The target is a putative PIN family toxin component of a toxin-antitoxin system from Chloroflexota.

Target sequence: MRAIIDTGIFVSALIRPQGRTGAVLQALKDERFTIIYTTDILVEVIDVLGRDKFRVKYHIHPDMVAALIDLIRLRGELVIPSQKVTACRDPKDDIFLEAALEGEAEFIVSGDFDLLDMESFENIPILRVAEFLARI

Starting nanobody, numbered sequentially along the chain: QVQLVESGGGLVRTGGSLRLSCAASGSISKITLFKWYRQAPGLQREWIATILPKGNVDYASSVEGRFTGSRENEETVYLYLNNLEPEDTAVYYCEVFDVSTGKTYWGQGTQVTVSS

The predicted pose of the binder on its target:
Amino acid sequence: MRAIIDTGIFVSALIRPQGRTGAVLQALKDERFTIIYTTDILVEVIDVLGRDKFRVKYHIHPDMVAALIDLIRLRGELVIPSQKVTACRDPKDDIFLEAALEGEAEFIVSGDFDLLDMESFENIPILRVAEFLARI
Amino acid sequence: QVQLVESGGGLVRTGGSLRLSCAASGSISKITLFKWYRQAPGLQREWIATILPKGNVDYASSVEGRFTGSRENEETVYLYLNNLEPEDTAVYYCEVFDVSTGKTYWGQGTQVTVSS
Repeated sequence: MRAIIDTGIFVSALIRPQGRTGAVLQALKDERFTIIYTTDILVEVIDVLGRDKFRVKYHIHPDMVAALIDLIRLRGELVIPSQKVTACRDPKDDIFLEAALEGEAEFIVSGDFDLLDMESFENIPILRVAEFLARI
Repeated sequence: QVQLVESGGGLVRTGGSLRLSCAASGSISKITLFKWYRQAPGLQREWIATILPKGNVDYASSVEGRFTGSRENEETVYLYLNNLEPEDTAVYYCEVFDVSTGKTYWGQGTQVTVSS
């Protein structure tokens, strides 16, 4: 199964590893799905998780961020989008749709209302974490 | 293309200090993630530090408090080795991950030898 994972899921997974988002990270480790990613997605993951508030408040240390990037590279498929997408209310989220289209993703997984409100993109369903975990 | 070169190794006595540098030459993106490793003869390569793009650093427990990593810019990082012990004798390597290209580069390594 091929899926796009929204950055917020990784943030939540590192903050609360025993939660449902932590189960997505465990499923990735266990090879239960293939994550589709782009260099723009990696840039966003590093930028968000590298903020001081996560290190200070949630104890997300630099090697944890690097380990996540290594896991994504190990279990994922890098794609290079050939099409620009302008579909999201927040334009920053268009990178996930671009990746989904290029990588022939079967699911887009998010907890973000702006993405979930779309319900689907190009017949690719946008799922909550619980819905995704039930299908893999 | 990126070439990654470590320097600053050498022979020092126990309790001594060294500064290692790792410099990328060529075109590298403005978002890089550096790691320092070392490998003693007959042992597996050991991770010792990670330096994030914004300069935050984390260390292996074996070197925490003695070694300090820093970032000068997107292309260059340092590793300050203090209070060196014979057990720190190894070839020290850096790795850079260029996030914008998805490519990883390794240096050739620099020898650190700590005599008693």

All structures and binding outcomes here come from computation, and none from experiment.

## Step 1: CDR2 and CDR3

Predicted affinity following Leu52Trp, Lys54Asn and Phe97Leu in the binder turns out lower. Neither version docks convincingly, so no contacts explain the drop. The starting nanobody remains the template, the best design so far.

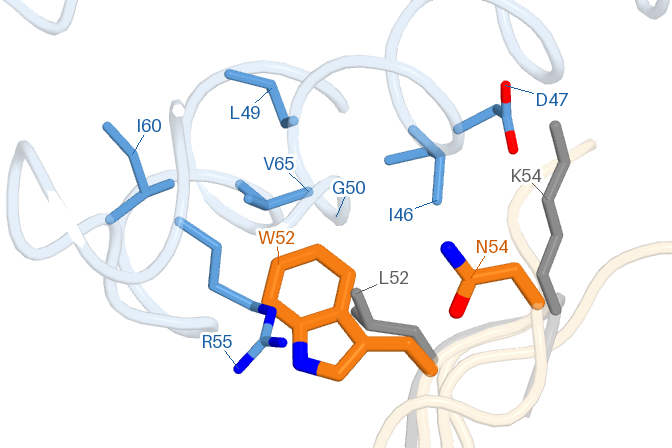
Leu52Trp and Lys54Asn near target Ile46, Asp47 and Gly50, with the old binder overlaid on the new pose (old side chains gray, new orange, target residues blue). In every panel, a dashed line is a polar contact in that particular model; only those that persist from model to model count as bonds in the text.

## Step 2: Position 97

If Phe97Tyr is introduced into CDR3, binding is predicted to weaken. The substitution only adds a hydroxyl to the ring, but without a reliable pose for either version, the cause is unclear. The template keeps Phe97.

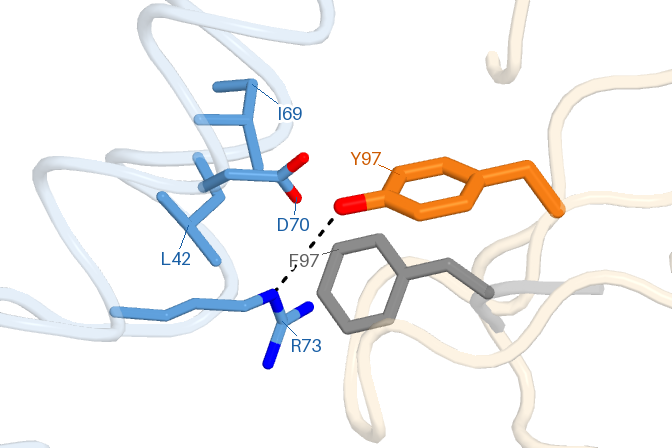
Phe97Tyr with target Leu42, Ile69, Asp70 and Arg73.

## Step 3: CDR2 and CDR3

The Thr50Asn, Asn56Ile, Asp58Leu and Ser100Arg variant is expected to bind about as well as the template. Some contacts do emerge: binder Leu58 rests against target Val65 and Ala66, while the other new side chains only graze the surface. None is carried forward.

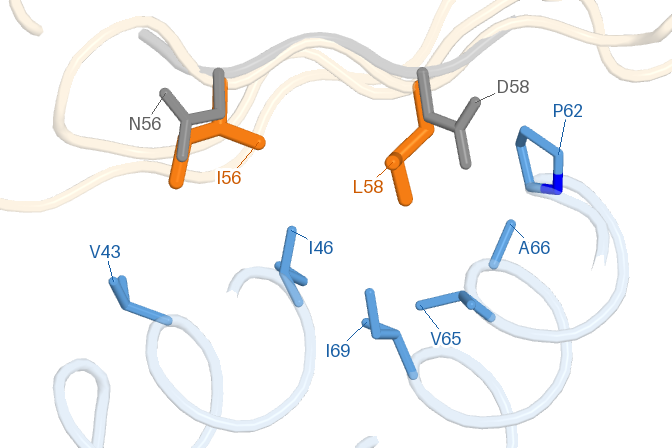
Asp58Leu and Asn56Ile near target Ile46, Val65 and Ala66, with the old binder overlaid on the new pose.

## Step 4: CDR2 and CDR3

When you put Leu52Val, Phe97Gln and Thr101Asp into the binder, predicted affinity falls. Two hydrophobic side chains become smaller or polar and a negative charge is added, but the docking is too uncertain to say which matters. The template stands.

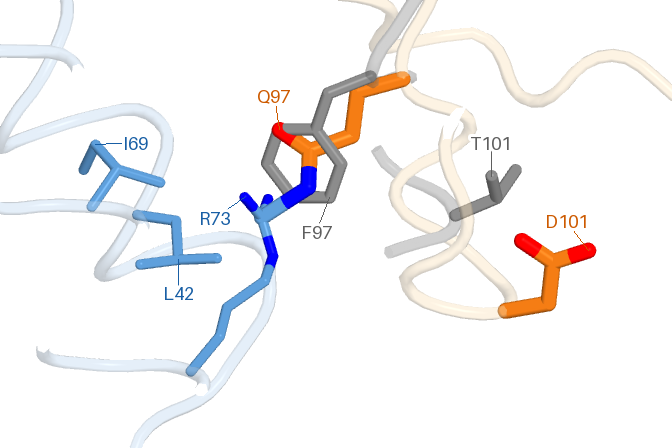
Phe97Gln and Thr101Asp with target Leu42, Ile69 and Arg73.

## Step 5: All three loops

Lys35Leu, Pro53Leu and Phe97Leu together are predicted to leave the binder less able to bind. The added leucines produce no dependable pose, so contacts again offer no explanation, and all three are dropped.

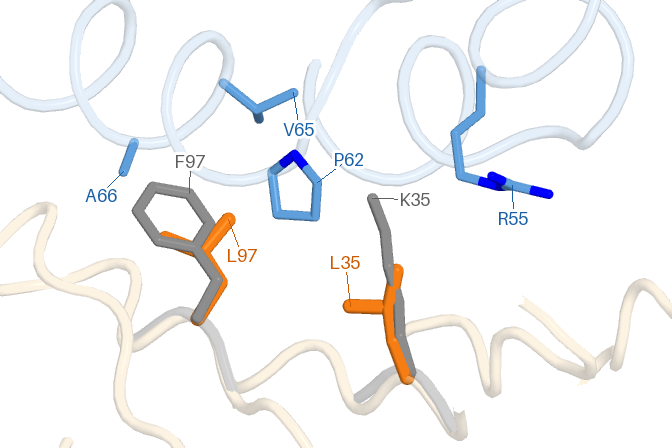
Phe97Leu and Lys35Leu near target Arg55, Pro62, Val65 and Ala66, with the old binder overlaid on the new pose.

## Step 6: CDR2 and CDR3

The predicted outcome of Leu52Trp, Gly102Asn and Thr104Asp is a gain in binding, and this variant becomes the template.

A defined pose now appears. In CDR2, the broad ring of Trp52 lies against target Ile46, Gly50 and Val65. In CDR3, Asn102 hydrogen-bonds to target Tyr37 and Arg73 and contacts Leu78, while Asp104 forms a salt bridge with Arg73. The binder thus pairs an aromatic with a hydrophobic patch, and polar groups with an arginine. The credit is shared, and step 1 shows that Trp52 does not guarantee a pose.

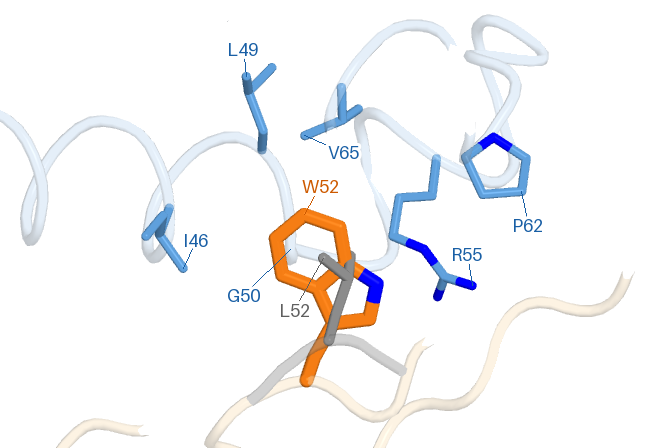
Leu52Trp with target Ile46, Leu49, Gly50, Arg55 and Val65.

## Step 7: Position 33

Modelled affinity following Leu33Tyr in CDR1 turns out lower. Binder Leu33 only brushes target Ile69, whereas the tyrosine reaches target Ile46. Meanwhile, binder Val99 loses Ile46 and picks up target Thr39. The larger ring may be displacing a useful hydrophobic contact, and Leu33 stays.

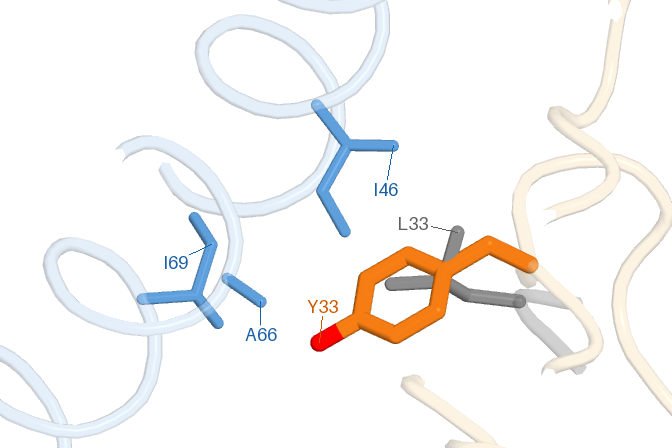
Leu33Tyr with target Ile46, Ala66 and Ile69.

## Step 8: Position 54

If Lys54Asn is introduced into CDR2, binding is predicted to improve greatly, making this the new template.

The binder gives up a salt bridge from Lys54 to target Asp47, and Asn54 instead hydrogen-bonds to the backbone of target Gly50. Binder Trp52 gains contact with target Leu49 and Arg55, and binder Thr50 with target Pro62. A short, neutral amide probably lets the loop sit closer than the long lysine did. Context matters, though: Trp52 and Asn54 also appear together in step 1, with a different CDR3 and no gain.

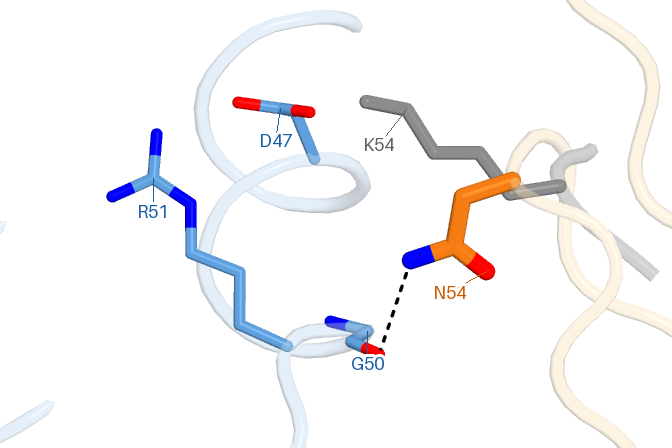
Lys54Asn with target Asp47, Gly50 and Arg51.

## Step 9: CDR2 and CDR3

The Trp52Ile, Asp58Trp and Val99Gln variant is expected to bind far less avidly than the template, and is discarded. The pose dissolves. The substitutions remove the binder's large ring at 52, its Asp58 salt bridge to target Arg55, and the hydrophobic fit of Val99 against target Leu42, Val43 and Ile46. Any of these could be responsible.

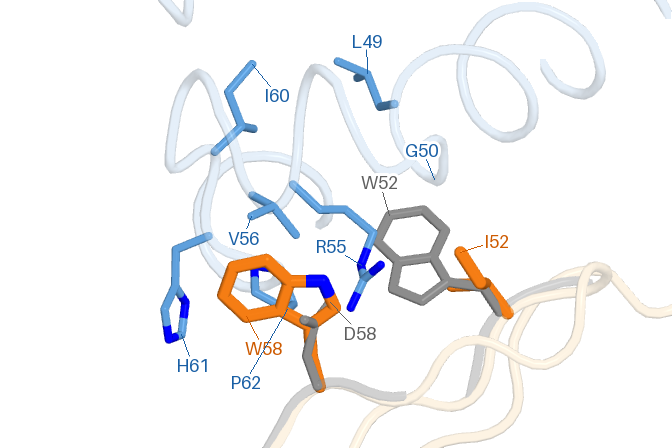
Asp58Trp and Trp52Ile near target Leu49, Arg55 and Pro62, with the variant overlaid on the earlier pose.

## Step 10: Position 57

When you put Val57Thr into CDR2, predicted affinity holds. Either residue hydrogen-bonds to target Arg55 through its own backbone, which plausibly explains why a similarly shaped side chain makes little difference. The template keeps Val57.

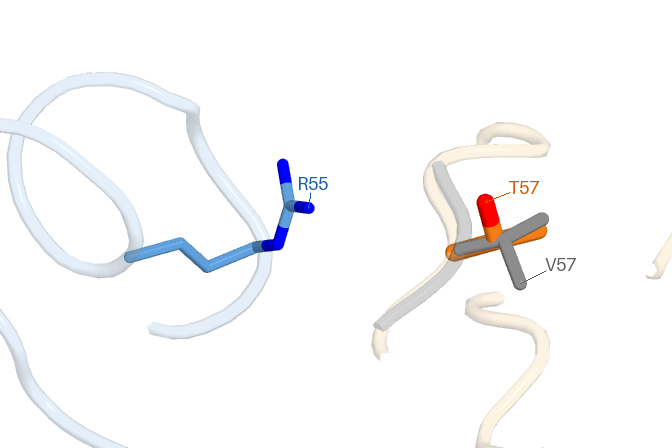
Val57Thr with target Arg55.

## Step 11: CDR2 and CDR3

Asn54Tyr, Phe97Tyr and Asn102Thr are predicted to leave the binder much less able to bind, so the template is unchanged. No credible pose remains. In the template, the two asparagines supply hydrogen bonds to target Gly50, Tyr37 and Arg73, and Phe97 sits against target Ile46, Ile69 and Arg73. Losing the amides or placing a hydroxyl on that largely hydrophobic surface could each be costly.

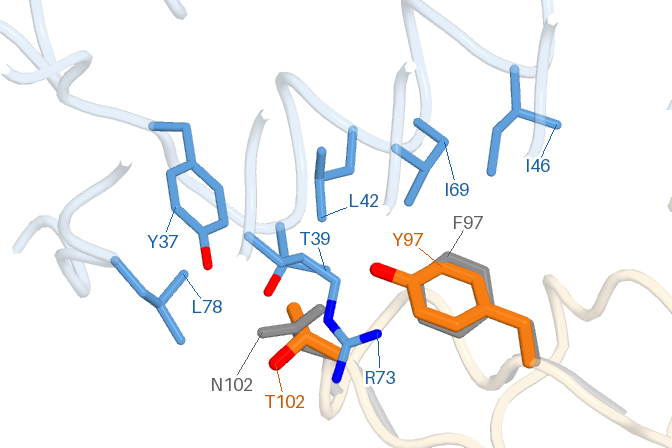
Asn102Thr and Phe97Tyr with target Tyr37, Ile46, Ile69 and Arg73.

## Step 12: CDR2 and CDR3

The predicted outcome of Asn54Val, Asp58Asn, Phe97Ile and Thr101Ile is a large loss of binding, and none is kept. The binder no longer docks reliably. Valine has no side-chain hydrogen bond to offer target Gly50, asparagine lacks the charge to pair with target Arg55, and isoleucine has no ring. Binder Thr101 only skims target Thr39, making it the least obvious suspect.

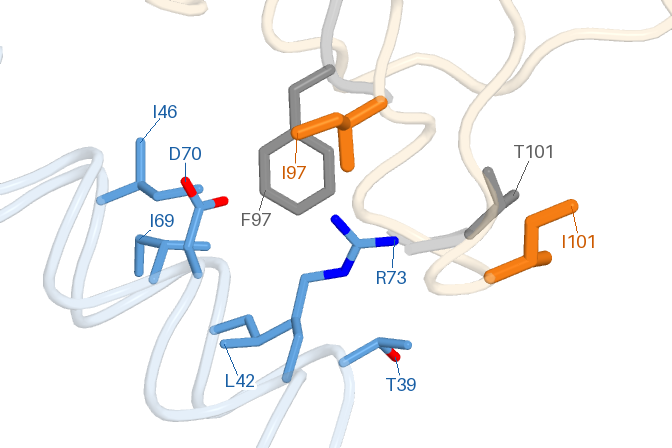
Phe97Ile and Thr101Ile with target Thr39, Ile46, Ile69 and Arg73.

## Step 13: All three loops

Computed affinity following Ser29Gly, Val57Thr, Thr101Arg and Lys103Gln turns out higher, and all four enter the template.

The contacts do not explain the gain. Binder position 29 still has no steady partner, 57 keeps its backbone bond to target Arg55, and 101 and 103 remain in marginal contact with target Thr39 and Arg73, respectively. Val57Thr alone was neutral in step 10, so the other substitutions or the combination presumably matter.

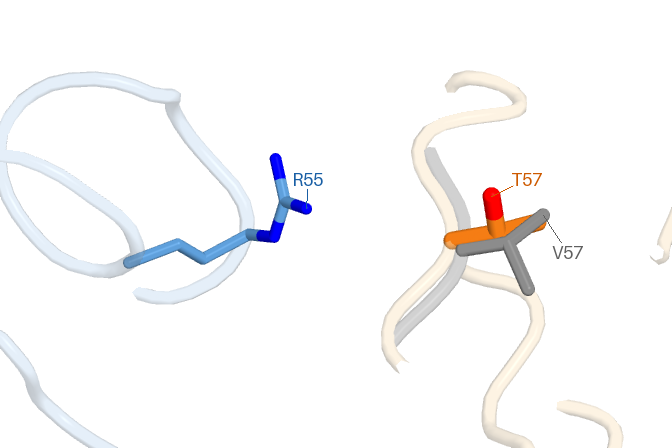
Val57Thr with target Arg55.

## Step 14: All three loops

If Ile31Tyr, Leu33Thr, Asn56Thr and Asn102Asp are introduced, binding is predicted to weaken sharply. The pose is lost, and the template stays. Binder Ile31 had rested on target Val43, Asn56 had hydrogen-bonded to target Asp52 and the Gly50 backbone, and Asn102 to target Arg73. An aspartate near that arginine looks attractive, but its own effect cannot be separated from the rest.

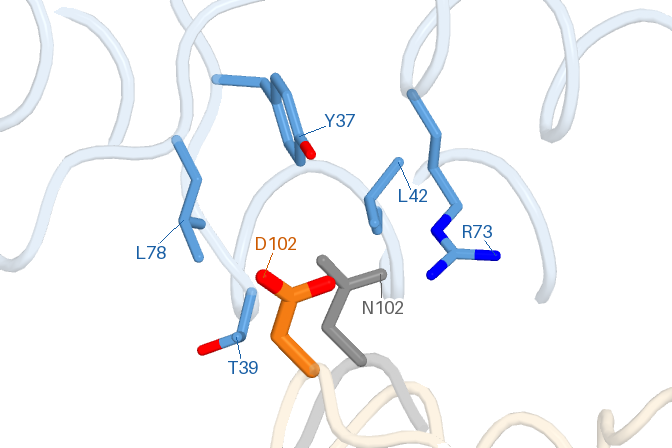
Asn102Asp with target Tyr37, Arg73 and Leu78.

## Step 15: All three loops

The Leu33Val, Asn54Asp, Asp58Leu and Arg101His variant is expected to bind far less avidly than the template, and is set aside. Again the docking becomes uncertain. Binder positions 33 and 101 make only glancing contact, so CDR2 is the likelier cause. Asp54 lacks the amide that could donate a hydrogen bond to the target Gly50 backbone, and Leu58 cannot form a salt bridge with target Arg55.

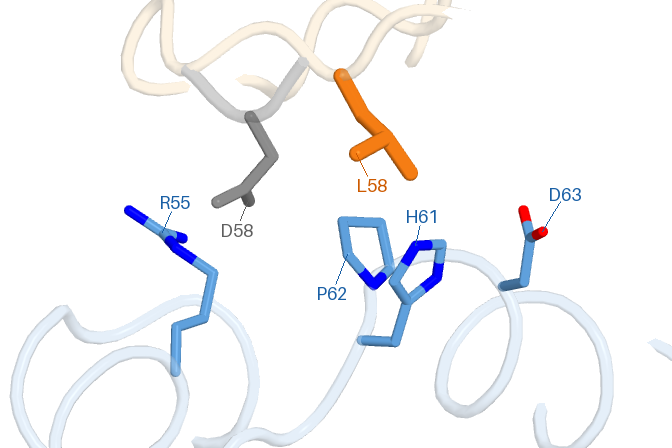
Asp58Leu with target Arg55, His61, Pro62 and Asp63.

## Step 16: Position 52

When you put Trp52Ser into CDR2, predicted affinity falls, so Trp52 stays. The tryptophan spans target Ile46, Leu49, Gly50, Arg55 and Val65, while serine just reaches target Pro62.

The binder appears to shift. Its Asn56 loses the hydrogen bonds to target Gly50 and Asp52, and its framework Trp47 moves from target Pro62 to Asp63. New contacts from binder Leu33 to target Ala66 and binder Lys35 to target Asp70 do not compensate. This single substitution suggests that the ring both covers the patch and positions the loop.

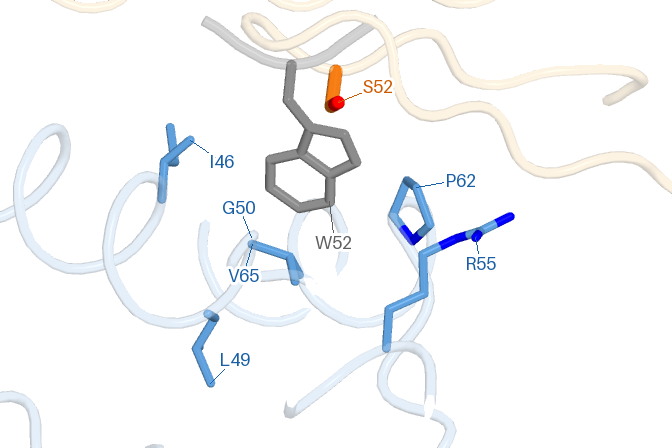
Trp52Ser with target Ile46, Leu49, Gly50, Arg55, Pro62 and Val65.

## What the predictions favor

The best design is the template from step 13, with a confidently modelled interface and far better predicted binding than the start. It carries Ser29Gly, Leu52Trp, Lys54Asn, Val57Thr, Thr101Arg, Gly102Asn, Lys103Gln and Thr104Asp.

Final sequence: QVQLVESGGGLVRTGGSLRLSCAASGSIGKITLFKWYRQAPGLQREWIATIWPNGNTDYASSVEGRFTGSRENEETVYLYLNNLEPEDTAVYYCEVFDVSRNQDYWGQGTQVTVSS

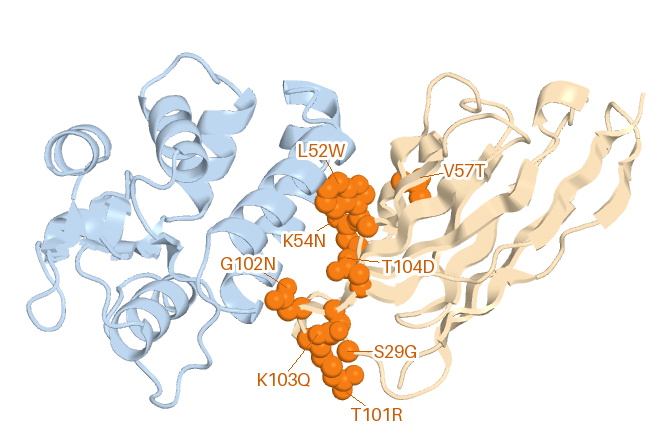
The final complex, with the target pale blue, the binder pale orange and side chains that differ from the start as orange spheres.

The predictions favor hydrophobic cover for the helical surface around target Ile46: a large aromatic at binder 52, supported by Phe97, Val99 and Ile31. Around that core, they favor short amides at binder 54 and 56 for the target Gly50 backbone, Asp58 for target Arg55, and Asn102 with Asp104 for target Arg73. In this pose, Trp52 and Asn54 have the firmest support, since single substitutions test them. The others rest mostly on contacts and grouped changes. Binder 57 accepts valine or threonine.

The predictions argue against a small residue at binder 52, tyrosine at 33, lysine at 54 despite its salt bridge, and replacing several of these hydrophobic and polar anchors at once.